# Designing a nanobody against Thalassotalea cytidine deaminase

A lysine on a helix of Thalassotalea cytidine deaminase, the target, meets the starting nanobody in several ways: its tip forms a salt bridge and hydrogen bonds, while binder side chains lie against it.

Target sequence: MENIDALVSAAKVAYKNAYAPYSQFQVGASLMTKDQQIFNGCNVENASYGLGVCAERNCIANAVVMGNQTFEHLVVYTEQEKLTPPCGACRQVIAEFMPEDGKVTSVNHLNQQKHWSVADLLPDAFLSKDLI

Starting nanobody: EVKLVESGGGLVQPGGSLRLSCAASGSTFRFLLMGWYRQTPGKQRDLVADITNNGKTSYGDSVKGRFTISRDNTKNTVYLQMNSLKPEDTAVYYCYGLNENFRQYWGQGTQVTVSS

The two are predicted to dock like this:
Amino acid sequence: MENIDALVSAAKVAYKNAYAPYSQFQVGASLMTKDQQIFNGCNVENASYGLGVCAERNCIANAVVMGNQTFEHLVVYTEQEKLTPPCGACRQVIAEFMPEDGKVTSVNHLNQQKHWSVADLLPDAFLSKDLI
Amino acid sequence: EVKLVESGGGLVQPGGSLRLSCAASGSTFRFLLMGWYRQTPGKQRDLVADITNNGKTSYGDSVKGRFTISRDNTKNTVYLQMNSLKPEDTAVYYCYGLNENFRQYWGQGTQVTVSS
């Protein structure tokens, strides 16, 4: 699919620029808005490990700064054989901005892919509708 | 209109070398990523090599150590130095670019044939 190729390439660019001196584990992410704009982000580590920010969250923050709050597809790119799903914190952030049927894809340098819906990653998520 | 124009393809004997070039014309947009894919009949395009605007590279496993990608940002041109060519490297080589707005551009392709 032509749109997935652009997302993968954008995530790869972000991956190559990741700041991961402590783990040596670089991650890139990209997302597509409903109107087909693409944004990317990479993980940015910190010597205080709890202050590190994952690629998915940085990607979403980039899109939000640019005025976008509704996303239909998020791609995560790594260069390992194992296709790593988003971590738990990232799943909660993804669920905040993406619909339950939104697509999340993990892809590696071997072009292997695994796909989830947002609902697959965080079923029965605590969302704004749960705040009354 | 932005066009990617490949050159440098051709026929070469096993063990030989070729240098591919790809120049972008018709735009001043910066490319975040430029590179090369190749395709043999009946198969999908495979990454050969790519390079970011700040020089970070990736190579397909089958070409690592034999091919070197480079780029000249002032000319929006990417180069692929192909050494130690094998018959398995025979393919159409496509130039690829991803611009600052994440739009993809493809060249028309150039044939590389490695045969005695």

This lysine is target K16. The site also includes helical residues D5, A6, S9, A10, K12, V13 and N17, and strand residues I38, F39 and N40. Numbering runs sequentially along each chain, without an antibody scheme. Every structure, gain, loss and tie described here is a computational estimate, not a measurement. Each variant makes one replacement in the parent sequence, the best binder design so far.

1. L33V shortens a CDR1 leucine that rests on target V13. Which bin fits: stronger binder, weaker binder, or no change? Prediction: much weaker binder, so L33 stays. No reliable bound structure emerges. Valine may be too short to reach the helix.

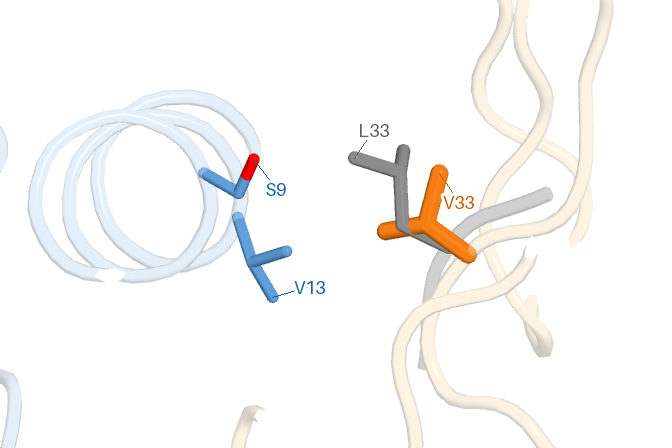
L33V near target S9 and V13, with the old side chain gray, the new one orange and target residues blue. Here and below, any dashes link polar atoms that lie close in one sampled model; a bond that most other predictions lack is treated as absent in the text.

2. S58G removes a CDR2 side chain that hydrogen-bonds to target K16. True or false: this variant would outperform the parent sequence in binding. Prediction: true, and S58G is carried forward. Glycine only grazes target K16. The contacts do not explain the gain, though extra room or backbone freedom may help.

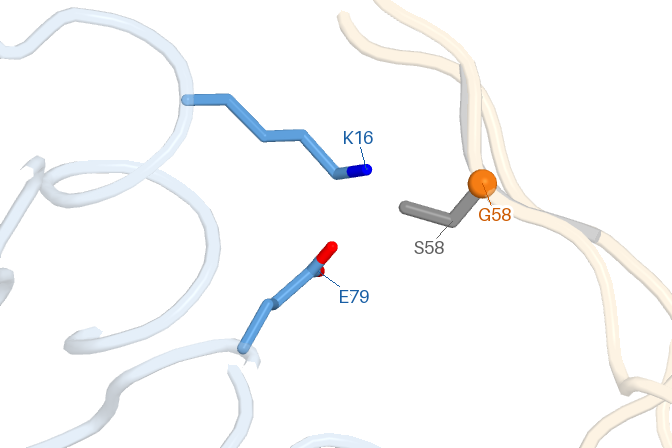
S58G beside target K16 and E79.

3. Y96R replaces a CDR3 tyrosine that hydrogen-bonds to target S9. Does this variant bind less well than the parent sequence? Prediction: yes, less well, so Y96 stays. Arginine keeps the bond, but binder L32 loses its packing against target V13, as does binder Q104 against target D5 and A6. The long, positive side chain may shift how the nanobody sits.

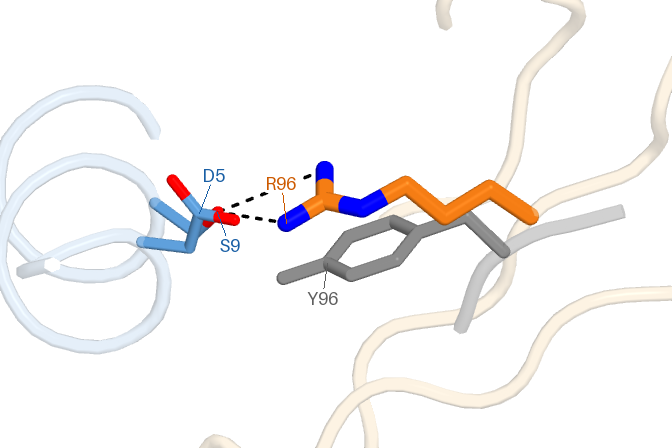
Y96R with target D5 and S9.

4. Q104L changes a CDR3 glutamine lying against target D5 and A6. Does it reduce affinity? Prediction: no, affinity seems to increase, and the parent sequence becomes S58G/Q104L. Leucine keeps both contacts. Binder Y37 gains a hydrogen bond to target K12 and binder L98 reaches target A10, while binder Y96 loses its bond to target S9. A nonpolar side chain plausibly suits the alanine's methyl group better.

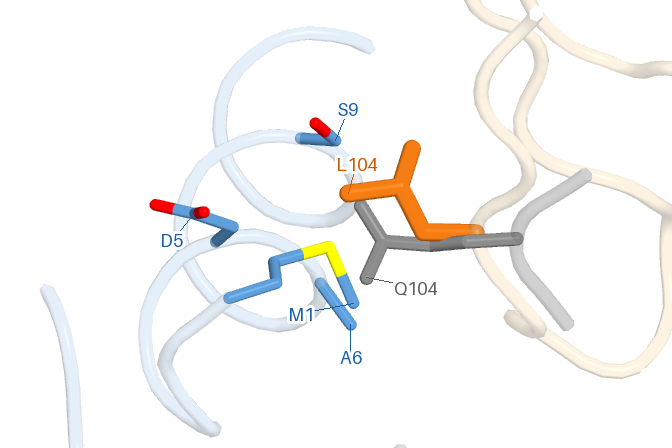
Q104L among target M1, D5, A6 and S9.

5. T57S removes a methyl group from a CDR2 residue that now only brushes target K16. How does predicted affinity change? Prediction: it holds steady, and T57 stays. Serine makes the same marginal contact, suggesting that the methyl contributes little.

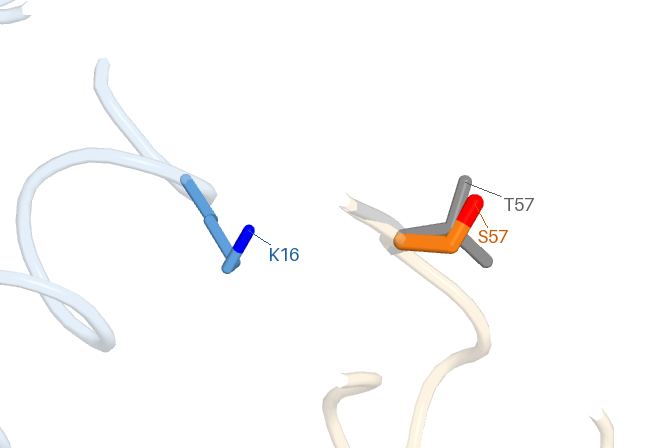
T57S next to target K16.

6. L104W puts tryptophan where the CDR3 leucine meets target D5 and A6. Is the result a stronger binder, a weaker binder, or no change? Prediction: a much weaker binder, so L104 stays. The nanobody can no longer be placed with confidence. A space that accepts glutamine or leucine is probably too tight for the rigid double ring.

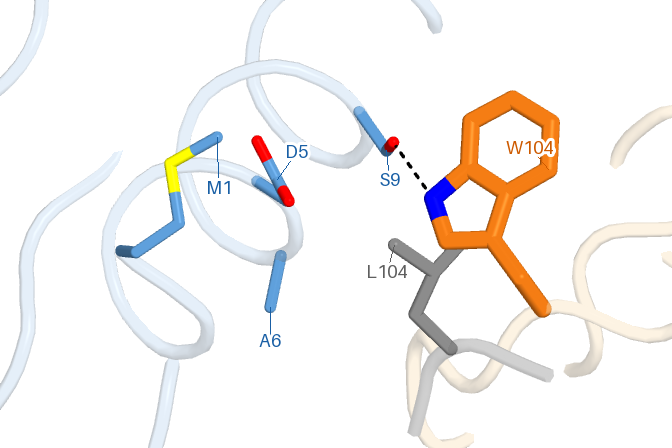
L104W with target M1, D5, A6 and S9.

7. T57E adds a negative charge where the CDR2 threonine skims target K16. True or false: this variant would bind better than the parent sequence. Prediction: false, the two would roughly tie, and T57 stays. Glutamate hardly meets the lysine and forms no salt bridge, so this side chain probably points away from the interface.

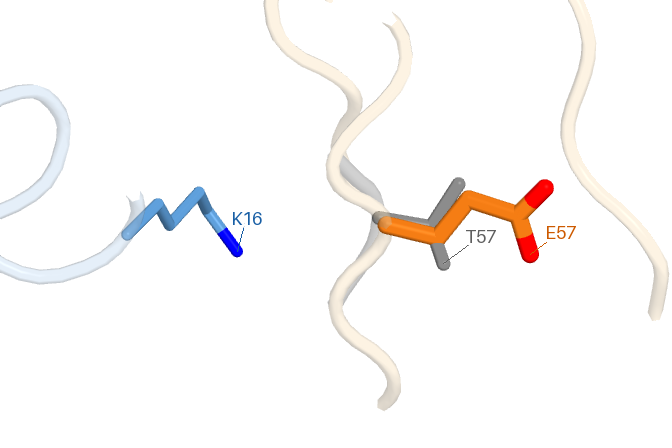
T57E beside target K16.

8. G58D puts aspartate at the CDR2 glycine that grazes target K16. Does this variant bind less well than the parent sequence? Prediction: yes, less well, so G58 stays. Aspartate lies against target K12 and forms a salt bridge with it, but also approaches negatively charged target E79. Binder K56 gains a hydrogen bond to target N17, and the backbone of binder T57 gains one to target K16, while binder Y37 loses its bond to target K12. Repulsion and the lost bond may outweigh the additions.

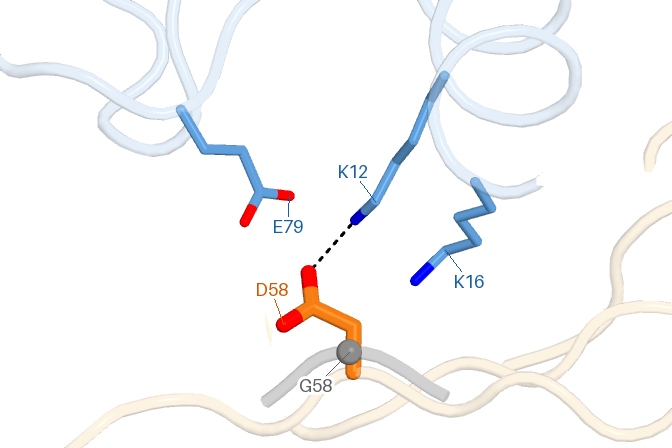
G58D among target K12, K16 and E79.

9. D50Y replaces the CDR2 aspartate that forms salt bridges with target K12 and K16. Does it reduce affinity? Prediction: yes, affinity seems to drop sharply, and D50 stays. No dependable complex is obtained. The likely cause is losing the charge that pairs with both lysines, though tyrosine's bulk could contribute.

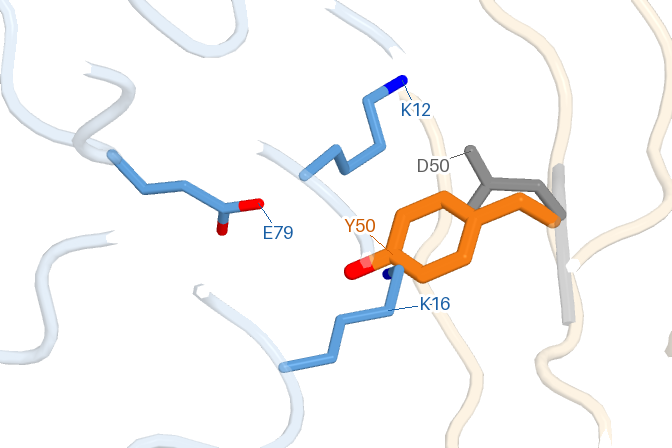
D50Y laid onto the earlier design's pose, with target K12, K16 and E79.

10. T52E lengthens and charges a CDR2 residue that rests against target K16. What happens to predicted affinity? Prediction: it falls, so T52 stays. Glutamate contacts target V13 and K16, and both it and binder K56 gain hydrogen bonds to target N17. These contacts do not explain the decline. Partly burying a charge without a salt bridge may be costly.

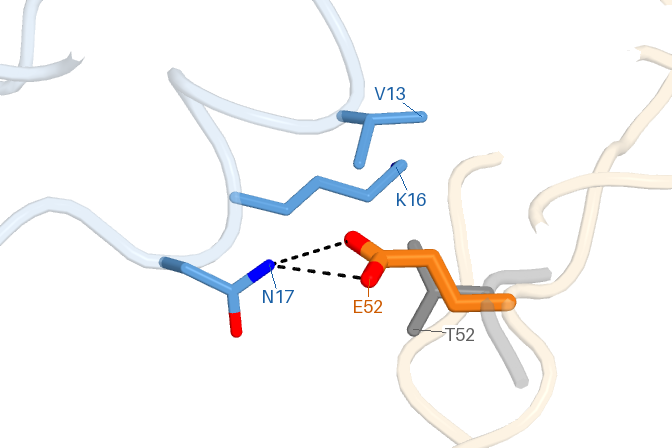
T52E near target V13, K16 and N17.

11. D50Q puts a neutral amide in place of the aspartate bridging target K12 and K16. Which bin fits: stronger binder, weaker binder, or no change? Prediction: much weaker binder, and D50 stays. The bound arrangement is again uncertain. Glutamine is polar and smaller than tyrosine, so the two results together point to the missing negative charge.

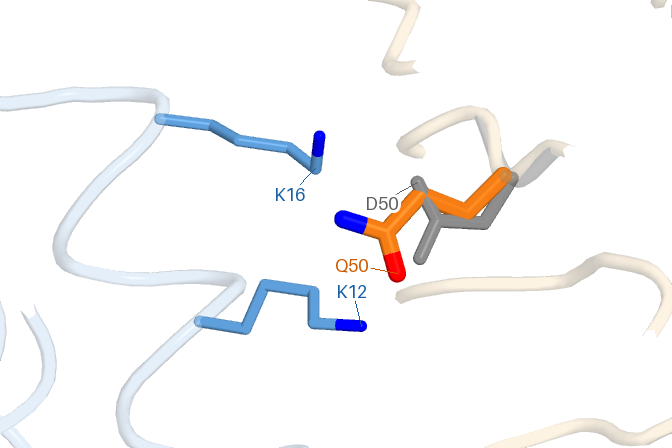
D50Q laid onto the earlier design's pose, with target K12 and K16.

12. F102Y adds a hydroxyl to the CDR3 ring covering target A10, I38 and N40. True or false: this variant would outperform the parent sequence in binding. Prediction: false, they would be about level, and F102 stays. Tyrosine keeps those contacts and hydrogen-bonds to target N40, while binder L98 reaches target A6. The new bond may merely repay the cost of taking the hydroxyl out of water.

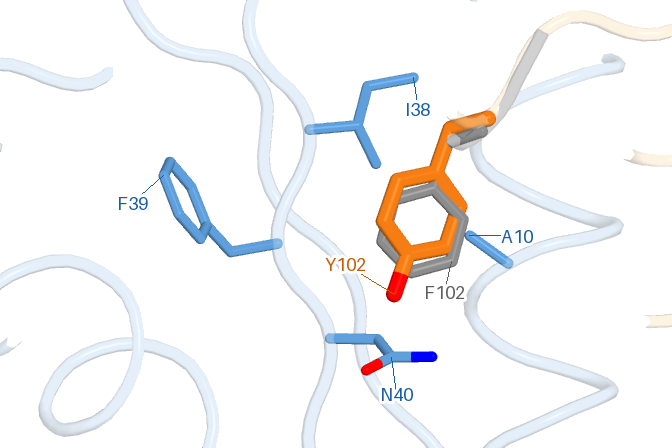
F102Y with target A10, I38, F39 and N40.

13. Y96Q replaces the CDR3 tyrosine, now in only faint contact with target S9 and K12. Does this variant bind less well than the parent sequence? Prediction: no, about as well, and Y96 stays. Glutamine just brushes target S9. The ring seems dispensable here, so arginine's earlier penalty may reflect its own charge or length.

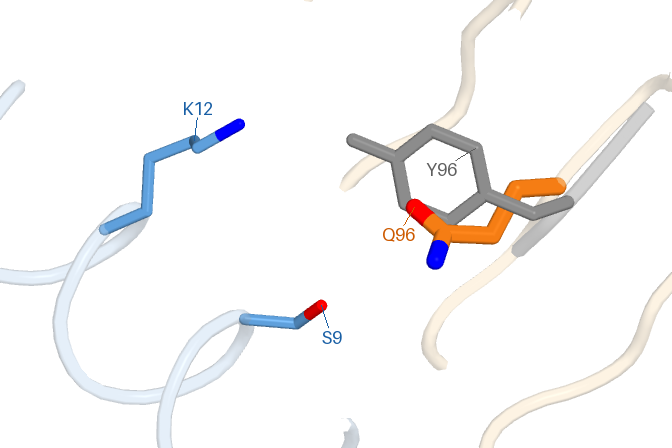
Y96Q beside target S9 and K12.

14. L33Y enlarges the CDR1 leucine, which now lies against target V13 and K16. Does it reduce affinity? Prediction: yes, affinity seems to decrease greatly, so L33 stays. Tyrosine presses against target S9, K12 and V13 and hydrogen-bonds to that lysine. Binder Y37 loses its own bond to target K12, and binder L104 loses its packing against target A6. The ring probably crowds the interface. With valine also disfavored, leucine's size and shape appear to matter.

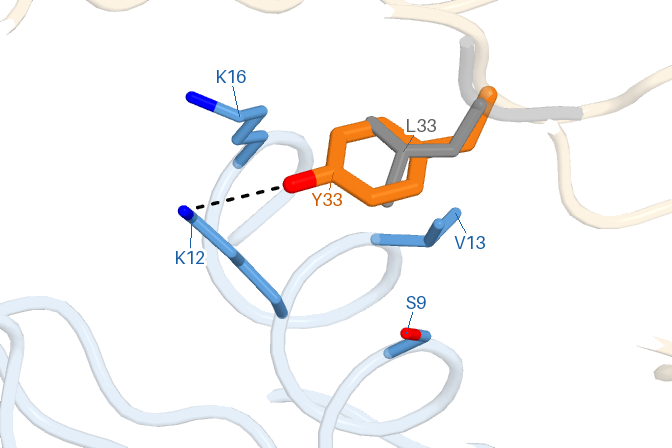
L33Y among target S9, K12, V13 and K16.

15. K56L replaces a CDR2 lysine that leans on target K16 and hydrogen-bonds to its backbone. How does predicted affinity change? Prediction: it holds steady, and K56 stays. Leucine gives up the bond but nestles against target K16 and N17, which may be an even trade.

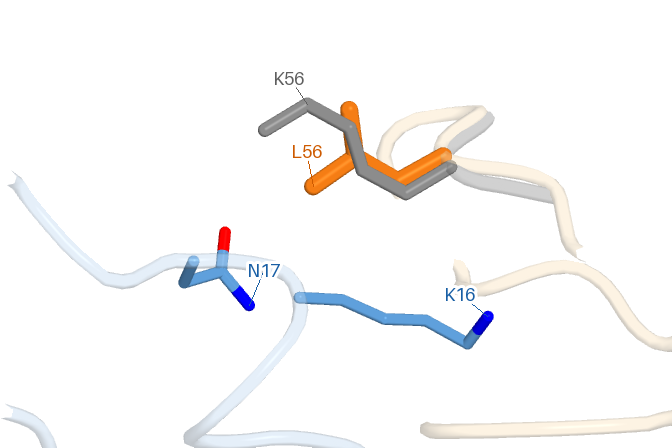
K56L next to target K16 and N17.

The best design overall is S58G/Q104L. It is predicted to bind far better than the starting nanobody, with moderate confidence in the modelled interface.

Final nanobody: EVKLVESGGGLVQPGGSLRLSCAASGSTFRFLLMGWYRQTPGKQRDLVADITNNGKTGYGDSVKGRFTISRDNTKNTVYLQMNSLKPEDTAVYYCYGLNENFRLYWGQGTQVTVSS

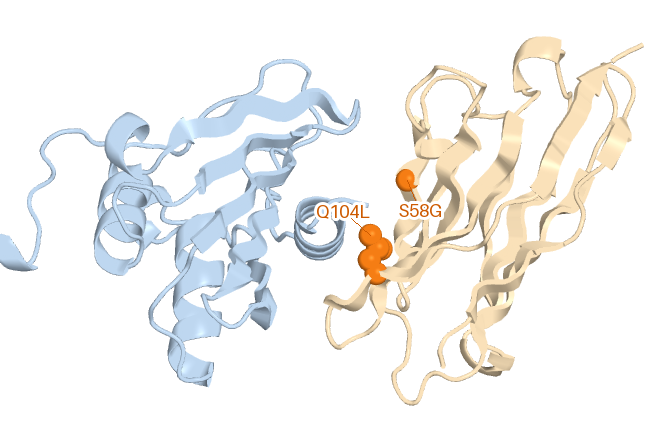
The whole final complex, with the target pale blue, the binder pale orange and the S58G/Q104L replacements as orange spheres.

For this target, the predictions favor a binder with a negative charge at position 50, paired with target K12 and K16. They favor medium-sized nonpolar side chains along the helix: leucine at binder position 33 against target V13, and at 104 against target D5 and A6. Glycine is preferred at binder position 58, and either phenylalanine or tyrosine at 102 covers target A10, I38 and N40. The binder also tolerates leucine at 56, serine or glutamate at 57, and glutamine at 96. The predictions argue against neutralizing binder position 50, shrinking 33, placing large rings at 33 or 104, adding acids at 52 or 58, or putting arginine at 96. Here, fit and the surrounding charges appear to count for more than an extra hydrogen bond.